# Reshaping an antibody against a DUF3253 protein

Our target is a DUF3253 domain-containing protein from Roseovarius sp., and here is its sequence: MARYLWAMSVTRERIAEEVVRLCEARGPGKTVCPSEVARALEAGEAAWRALMPEVREVAVALAREGRIAVYRKGRVVSDPEAGGPIRLGLPRG

The site we care about spans two helices and the loops beside them. We approach it with an antibody Fv, which starts out like this: VH: EVQLVESGGGLVQPKGSLKLSCAASGFTGSFAGSNWVRQAPGKGLEWVARIINEANNYATYYADSVKDRFTISRDDSQSMLYLQMNNLKTEDTAMYYCVRLPYGTSSSSSFLHVFYWGQGTLVTVSA VL: DIQMTQSTSSLSASLGDRVTISCRASQDIRSYLNWYQQKPDGTVKVLIYYASNLQSGVPSRFSGSGSGTDYSLTISNLEQEDIATYFCQQTRGNSYTFGGGTKLEIK

In silico complex, binder last:
């Protein structure tokens, strides 16, 4: 019936992979908006907007592990869970 | 093949100090977060400390049991991780493992979810 | 620090059995949980990450489940090489704390 449609189509693993993929594709010194990650994973506006809280949470977790960095106004933030616009990028070497 | 090798363990008296080192080889990228994990004889694994990378301001975190006595640090130019242990107690007796998450733009970036573990260095704190 | 509890410290089972090892967190860890296997020689490897994702190269008889504060590792069709101690670890908080471990013996 609709059982497969209720299964999670976007897992945290897929979100983490897409965050890293987009940051790598964007390249060093440049950043990605979290909505770019959400839109890459879900096509409809309602669907990708609904994904945004999870994208932010996964990005913060990846930054806590050093896999990416979270930026606000061009600076790496010390408290990425604080509200407001963030951007995602590769750790600078 | 990536290898992590710990050194600096040994026998030390209570209130003494030791500095552990962890060297990396077989890897040309960077490390993301890095940890020390210990295991006392006959006991389970205990997370000790972690340090993030330069992009995340080298933020550090410690287990309550070692806070203010241990200091984690890293030297990225030599791919080294360190643990300075001061005011050692008999409870600190354990095998100490270096546990690091590799990060880089090479094909090895598939290690996003796998921490590499060293073989450990033994610290014995005994009067 | 988030406390991780594995209520069973040791478990004995027969080859071919299905066993489940439990892990409980002191607060919601939102599936930021790994499972590790430590063999008798001391070597440690990751079995499961994000509570339910099987690490590459790990046999499919291992599976993870759970959410919130309650998680479990299931090993089906036990084999001799599954003799090990199993640890859960949370990575939700700033500390990356482990459970106390569950020693699995086959027999």
């Amino acid at each position: 019936m609709a059982r497969y449609l209720w299964a999670m189509s976007v897992t945290r693993e897929r979100i983490a992979e897409e965050v890293v993929r987009l940051c790598e594709a964007r390249g060093p010194g440049k950043t990605v908006c979290p909505s770019e990650v959400a839109r890459a994973l879900e096509a409809g506006e309602a669907a990708w907007r609904a994904l945004m809280p999870e994208v932010r949470e996964v990005a913060v977790a990846l930054a806590r592990e050093g896999r990416i960095a979270v930026y606000r106004k061009g600076r790496v933030v010390s408290d990425p869970e604080a509200g407001g616009p963030i951007r995602l990028g590769l750790p600078r070497g | 093949e990536v290898q992590l090798v710990e050194s600096g363990g040994g026998l030390v008296q209570p209130k003494g100090s030791l500095k552990l080192s962890c060297a990396a080889s077989g890897f040309t990228g960077s490390f993301a977060g890095s940890n020390w994990v210990r295991q006392a004889p006959g006991k389970g694994l205990e997370w000790v400390a972690r340090i993030i990378n330069e992009a995340n301001n080298y933020a550090t975190y410690y287990a309550d049991s070692v806070k203010d006595r241990f200091t984690i640090s890293r030297d990225d130019s030599q791919s080294m991780l360190y643990l300075q242990m001061n005011n050692l107690k008999t409870e600190d007796t354990a095998m100490y493992y270096c546990v690091r998450l590799p990060y880089g733009t090479s094909s090895s970036s598939s290690f996003l979810h796998v921490f590499y573990w060293g073989q450990g260095t033994l610290v014995t704190v005994s009067a | 620090d988030i406390q991780m509890t594995q209520s069973t410290s040791s478990l004995s089972a027969s080859l071919g059995d299905r066993v489940t090892i439990s892990c409980r967190a002191s607060q919601d860890i939102r599936s930021y949980l790994n499972w590790y296997q430590q063999k008798p020689d001391g070597t440690v490897k990751v079995l499961i990450y994000y509570a339910s994702n099987l690490q590459s190269g790990v046999p499919s008889r291992f599976s993870g489940s759970g959410s919130g504060t309650d998680y479990s590792l299931t090993i089906s069709n036990l084999e001799q090489e599954d003799i090990a101690t199993y640890f859960c670890q949370q990575t939700r908080g700033n500390s990356y704390t482990f459970g106390g471990g569950t020693k699995l013996e086959i027999k």

On the target, the helical stretches from Arg12 to Glu24 and from Glu57 to Glu65 mix charged side chains with hydrophobic ones. The loops around Arg67 and Pro91 extend that surface.

Binder residues always carry VH or VL, and all others belong to the target. Numbering is sequential along each chain. None of these binders has been made or tested, so structures and binding effects alike are predictions. We compare each variant with the best design so far, which we call the reference.

## 1. VL R30S

The VL R30S variant is predicted to lose a great deal of affinity. VL Arg30, in CDR-L1, forms salt bridges with Glu54 and Glu57, and its backbone hydrogen-bonds to Arg12. With serine, no reliable pose emerges. Serine is short and neutral, so we can infer that this particular interface leans on those charge pairs.

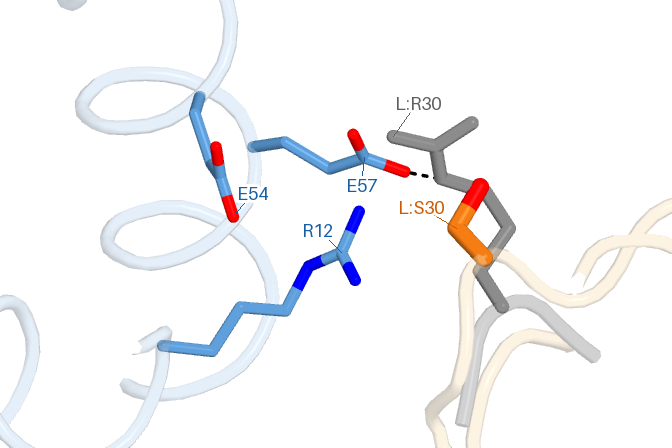
Here is VL R30S beside Arg12, Glu54 and Glu57, with the old side chain gray, the new one orange and the target's residues blue. Dashes in these pictures mark polar contacts in a single prediction; the text follows the consensus of the predictions, so the two can differ.

## 2. VH S109G + VH F115R + VL T91I

If we introduce VH S109G + VH F115R + VL T91I, the complex is expected to form far more readily. In CDR-H3, VH Phe115 has no lasting contact, whereas VH Arg115 forms a salt bridge with Glu65. VH Gly109 gives up a faint contact with Glu24. VL Ile91 only grazes Arg64 and Glu65, without the earlier backbone hydrogen bond to Arg64. Nearby, VH Leu112 gains Ala16, and the VH Val114 backbone bonds to Arg67.

The salt bridge is an appealing explanation, but the substitutions arrive together. We carry all three forward as the reference.

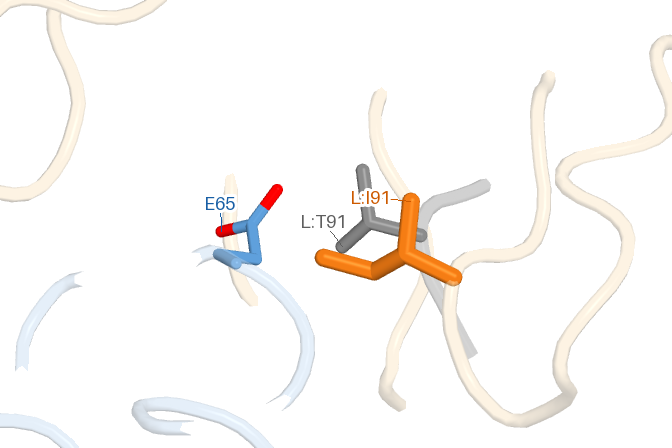
We see VL T91I with the target's Glu65.

## 3. VH A55V + VH R115A

VH A55V + VH R115A greatly weakens predicted binding. In CDR-H2, VH Val55 keeps alanine's contact with Pro91 and adds Ala69. VH Ala115, however, cannot pair with Glu65, and VH His113 loses a hydrogen bond to Glu13. The extra packing plausibly counts for less than the missing charge.

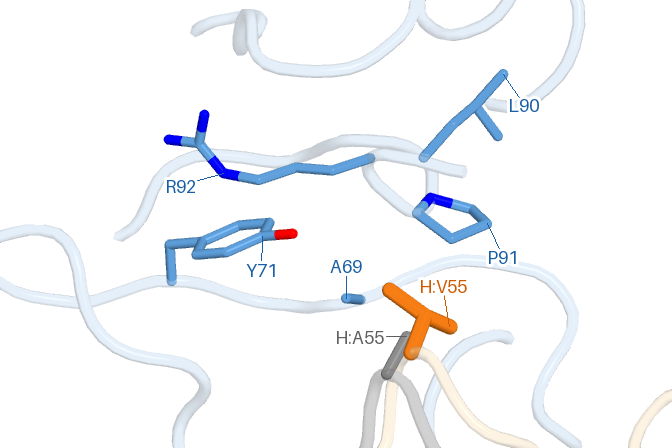
VH A55V appears with the target's Ala69, Pro91 and their neighbours.

## 4. VH N56G + VL Y32H + VL Y96L

The set VH N56G + VL Y32H + VL Y96L is computed to fall far short of the reference. Beforehand, VH Asn56 hydrogen-bonds to the Ile68 backbone, VL Tyr32 lies against Arg12, Glu57 and Ala61, and VL Tyr96 rests on Arg64. Afterwards, the binder cannot be placed with confidence. All three side chains shrink, which may remove too much support at once.

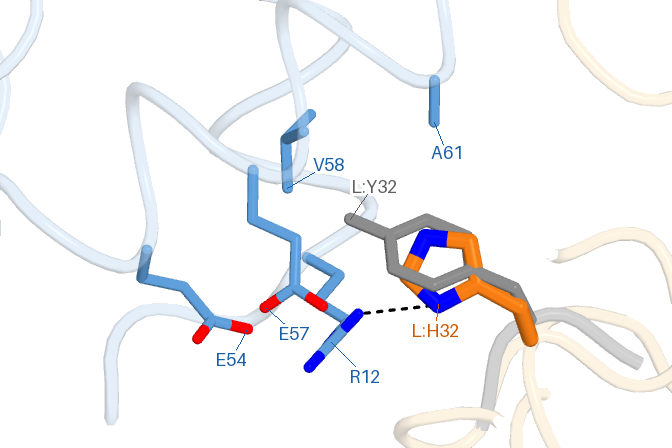
This is VL Y32H among target residues including Arg12, Glu57 and Ala61.

## 5. VH V114I

The VH V114I variant is predicted to engage the target far less strongly than the reference. VH Val114 bonds to Arg67 through its backbone, and the isoleucine version has no dependable pose. That backbone contact doesn't explain such sensitivity to one extra carbon. Perhaps the bulk disturbs the shape of CDR-H3.

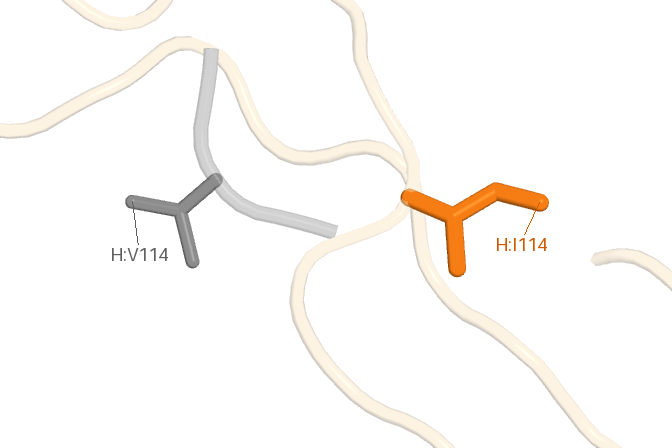
VH V114I is laid onto the earlier design's pose, with no target residue close enough to draw.

## 6. VL S31R

We expect the VL S31R variant to lose affinity. Serine and arginine both merely brush Arg12. Elsewhere, VL Arg30 gains packing against Arg12, while VH His113 leaves Glu13 and VH Leu112 stops resting on Arg67. More positive charge near Arg12 may be unwelcome, though the local contacts tell us little.

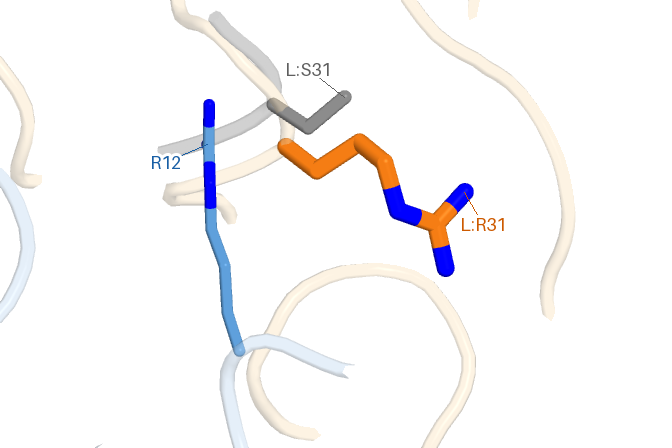
Here VL S31R sits beside the target's Arg12.

## 7. VH N56V + VL Y50R + VL Y96D

With VH N56V + VL Y50R + VL Y96D, the complex is predicted to form far less readily. There is no trustworthy new pose, so we reason from the old one. Valine cannot supply the side-chain hydrogen bond from VH Asn56 to Ile68. VL Tyr50 covers Arg12 and Glu13, VL Tyr96 meets Arg64, and both rings give way to charged groups. Any of these changes could contribute.

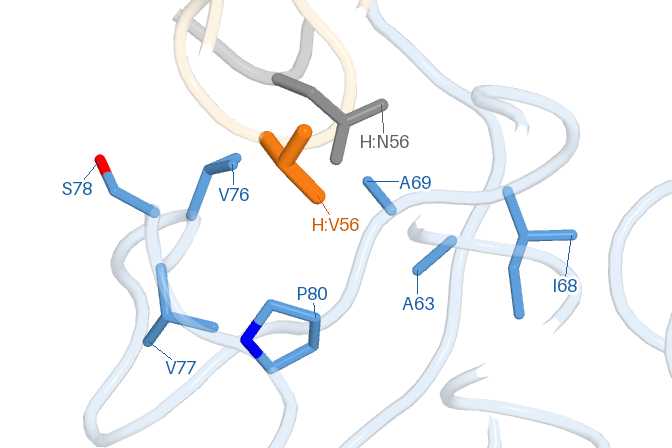
VH N56V is shown with target residues including Ile68, Ala69 and Val76.

## 8. VH G109S + VH R115G

VH G109S + VH R115G sharply weakens modelled binding. The restored VH Ser109 only skims Glu13, and VH Gly115 forfeits the Glu65 salt bridge. CDR-H3 contacts also shift: VH Phe111 settles against Ala16, Ala61 and Leu62, while VH Leu101 leaves Glu65 and VH Pro102 loses its backbone bond to Arg67. The new hydrophobic contacts apparently don't compensate.

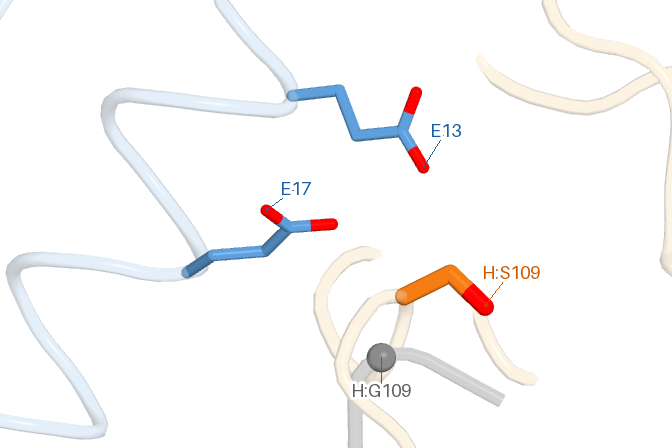
We see VH G109S with the target's Glu13 and Glu17.

## 9. VH R115G + VL S31N

The pair VH R115G + VL S31N is predicted to underperform the reference by a wide margin. VL Asn31 loses just a glancing contact with Arg12, while the Glu65 salt bridge and the bond from VH Pro102 to Arg67 vanish again. Removing VH Arg115 has now gone badly alongside different partners, which points to it as the common cause.

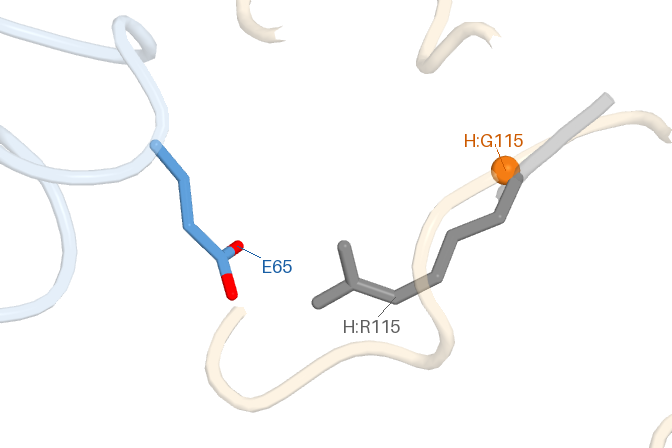
This view shows VH R115G and the target's Glu65.

## 10. VH L112W + VL Y96F

The VH L112W + VL Y96F variant is computed to engage less strongly than the reference. VH Leu112 nestles against Ala16, Glu17 and Arg67. Tryptophan adds Glu13 and Leu62 but keeps only the backbone bond to Arg67. VL Phe96 contacts Glu65 in place of Arg64, and VH His113 loses Glu13. The large indole may crowd its loop, or the missing hydroxyl may matter.

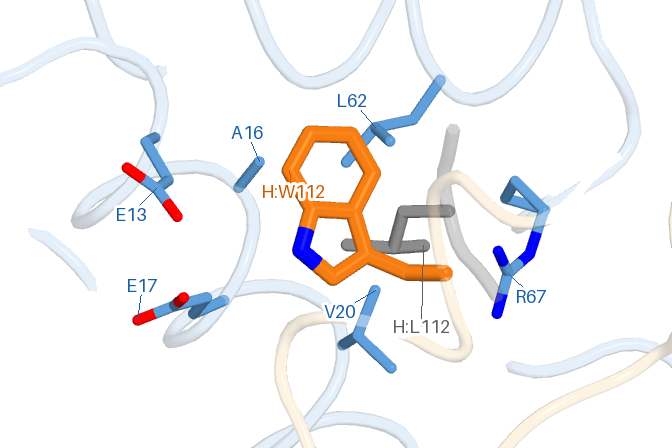
VH L112W appears among target residues including Ala16, Glu17, Leu62 and Arg67.

## 11. VH S107R

The VH S107R variant is predicted to keep roughly the reference's affinity. The VH Ser107 backbone hydrogen-bonds to Glu24, whereas arginine finds no lasting partner, so that bond seems dispensable. We keep serine.

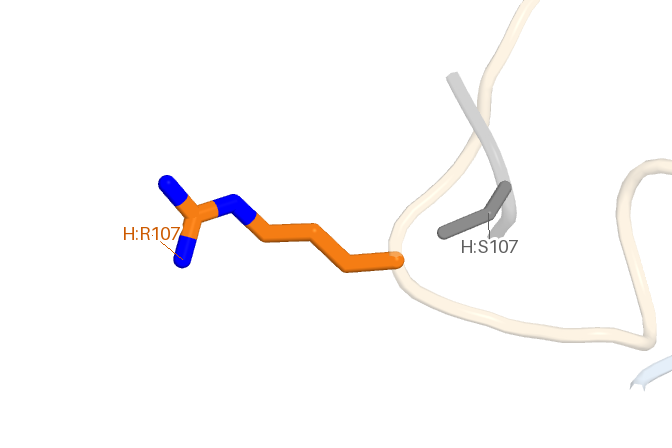
For VH S107R, the old binder is laid onto the new pose, with no target residue near enough to draw.

## 12. VL G93S

If the binder takes on VL G93S, the complex is expected to form more readily. Both residues only graze Arg64, so local contacts don't explain the gain. Farther away, the VH Gly109 backbone bonds to Glu17, while VH Leu112 and VH His113 shed contacts. Serine is less flexible than glycine and might steady CDR-L3. This becomes our reference.

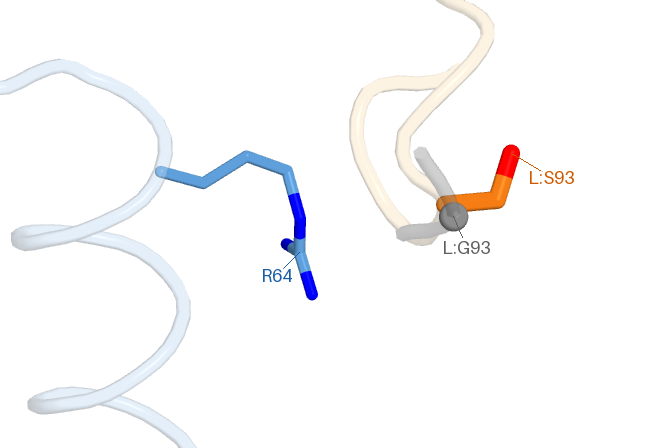
Here is VL G93S next to the target's Arg64.

## 13. VH N53R + VH S108D + VL Y49R

VH N53R + VH S108D + VL Y49R greatly weakens computed binding. VH Asn53 hydrogen-bonds to the Gly66 backbone, whereas arginine simply lies against Gly66 and Pro91. VH Asp108 loses a faint contact with Glu17, possibly through repulsion. In the framework, VL Arg49 replaces tyrosine's packing and hydrogen bond at Glu13 with a salt bridge. So a new charge pair is no guarantee of improvement.

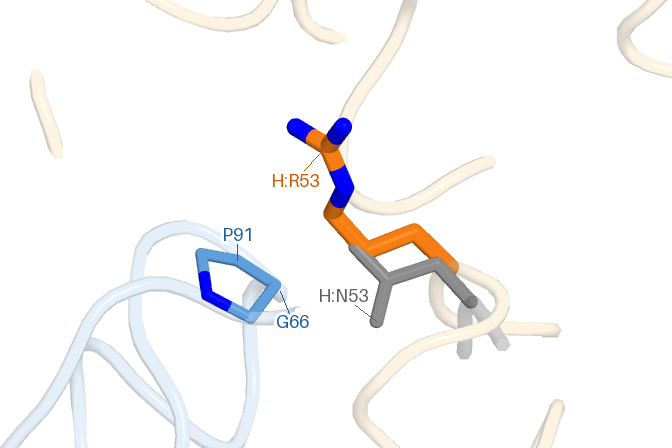
We see VH N53R with the target's Gly66 and Pro91.

## 14. VH G33A + VL Y32F

The pair VH G33A + VL Y32F is predicted to outperform the reference. In CDR-H1, VH Ala33 keeps the backbone-to-backbone bond with Glu65 and adds packing there. VL Phe32 gives up a hydrogen bond to Glu57 but still covers Arg12, Glu57 and Ala61, and now reaches Val58. Closer nonpolar fit at either position may outweigh the losses, which include the salt bridge from VL Arg30 to Glu54. We carry both forward.

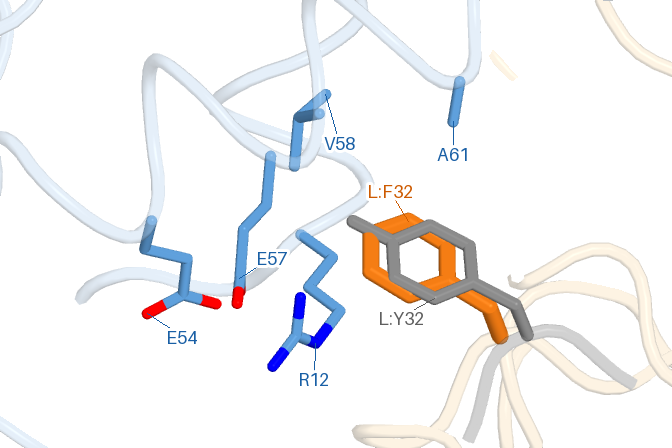
VL Y32F is shown with target residues including Arg12, Glu57, Val58 and Ala61.

## 15. VH A55R + VH R115K + VL Y96F

The VH A55R + VH R115K + VL Y96F variant is modelled as engaging less strongly than the reference. VH Arg55 extends beyond Pro91 and Arg92, touching Val76 and hydrogen-bonding to Tyr71 and the Gly93 backbone. VH Lys115 preserves the Glu65 salt bridge, but VL Phe96 loses tyrosine's hydrogen bond to that glutamate. VH Ser107 also leaves Glu17, Val20 and Arg21. We cannot assign the decline to any one substitution.

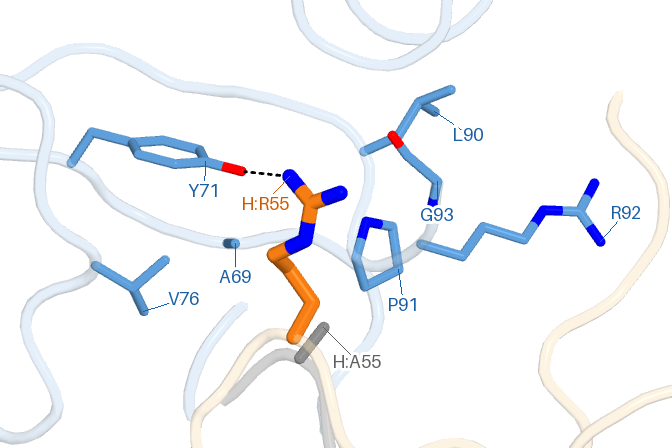
This is VH A55R with target residues including Tyr71, Val76, Pro91 and Gly93.

## 16. VL R30S

On the present reference, the VL R30S variant is expected to keep about the same affinity. Serine retains the backbone bond to Arg12, losing both the Glu57 salt bridge and the like-charge encounter with Arg12. Remember how costly this substitution is in the starting design. The interface now presumably has enough support elsewhere. VL Arg30 stays.

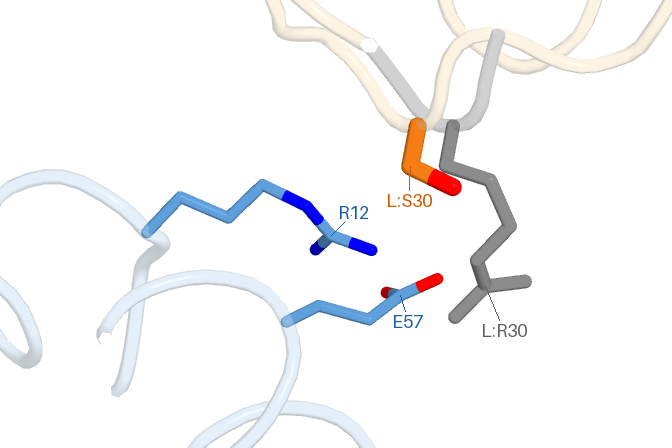
VL R30S appears beside the target's Arg12 and Glu57.

## 17. VH R50P

VH R50P weakens predicted binding. VH Arg50, in CDR-H2, donates a hydrogen bond to the Arg64 backbone. Proline cannot do that, makes no lasting contact and may distort its own strand. CDR-H3 gains contacts with Arg67 and Glu13, but VH Ser107 comes away from the first helix.

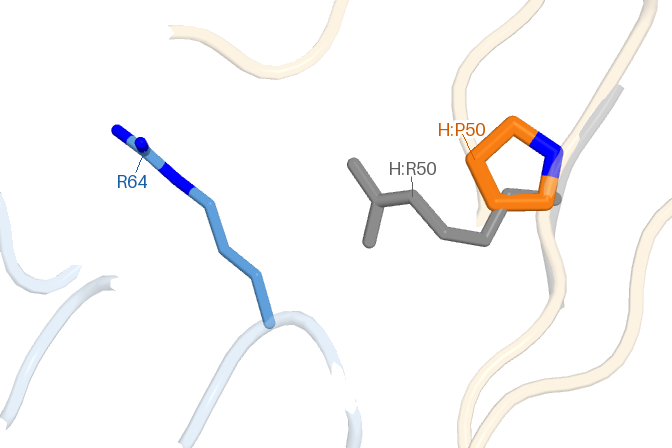
Here is VH R50P with the target's Arg64.

## 18. VH L112M

The VH L112M variant is computed to engage about as strongly as the reference. VH Leu112 rests on Ala16 and Val20, with a backbone bond to Arg67. Methionine instead lies against Ala16, Glu17 and Arg67. A flexible hydrophobic side chain of similar size seems an even trade, and we keep leucine.

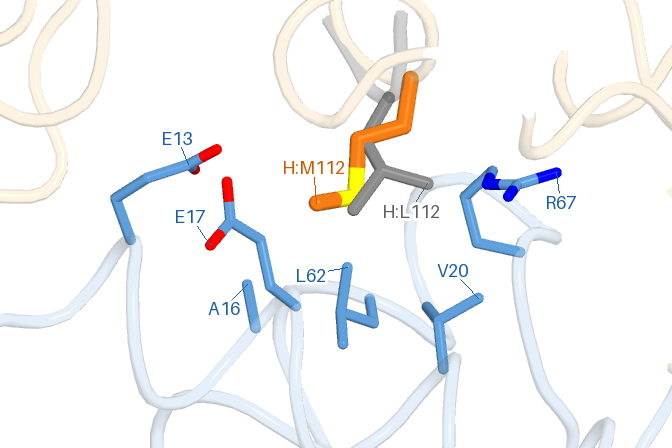
We see VH L112M among target residues including Ala16, Glu17, Val20 and Arg67.

## What this target wants

Our best design is variant 14, predicted to bind far better than the start, with a confidently modelled interface. It carries VH G33A + VH S109G + VH F115R + VL Y32F + VL T91I + VL G93S.

Its sequence is: VH: EVQLVESGGGLVQPKGSLKLSCAASGFTGSFAASNWVRQAPGKGLEWVARIINEANNYATYYADSVKDRFTISRDDSQSMLYLQMNNLKTEDTAMYYCVRLPYGTSSSGSFLHVRYWGQGTLVTVSA VL: DIQMTQSTSSLSASLGDRVTISCRASQDIRSFLNWYQQKPDGTVKVLIYYASNLQSGVPSRFSGSGSGTDYSLTISNLEQEDIATYFCQQIRSNSYTFGGGTKLEIK

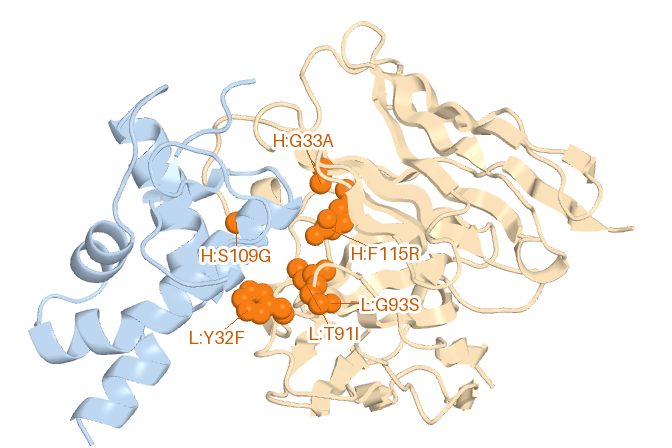
The whole final complex shows the target in pale blue and the binder in pale orange, with side chains that differ from the start as orange spheres.

So what do the predictions favor? First, they favor surrounding Glu65, with a positive charge from VH Arg115, a hydroxyl from VL Tyr96 and compact packing from VH Ala33, though none is tried in isolation. Second, they favor hydrogen-bond donors for the target's backbone: VH Arg50, VH Asn53 and VH Asn56 meet Arg64, Gly66 and Ile68.

Along the helices, they favor aromatic rings, with VL Phe32 over Val58 and Ala61, and VL Tyr49 and VL Tyr50 at Glu13. Leucine or methionine suits VH 112 beside Ala16. Serine at VL 93 and valine at VH 114 are preferred too, perhaps for loop shape.

The predictions argue against removing the charge at VH 115, placing proline at VH 50 or adding arginine at VL 31 and, less certainly, against tryptophan at VH 112. At the edges, VH 107 tolerates arginine, while VL 30 tolerates serine only once the rest of the modelled interface has improved.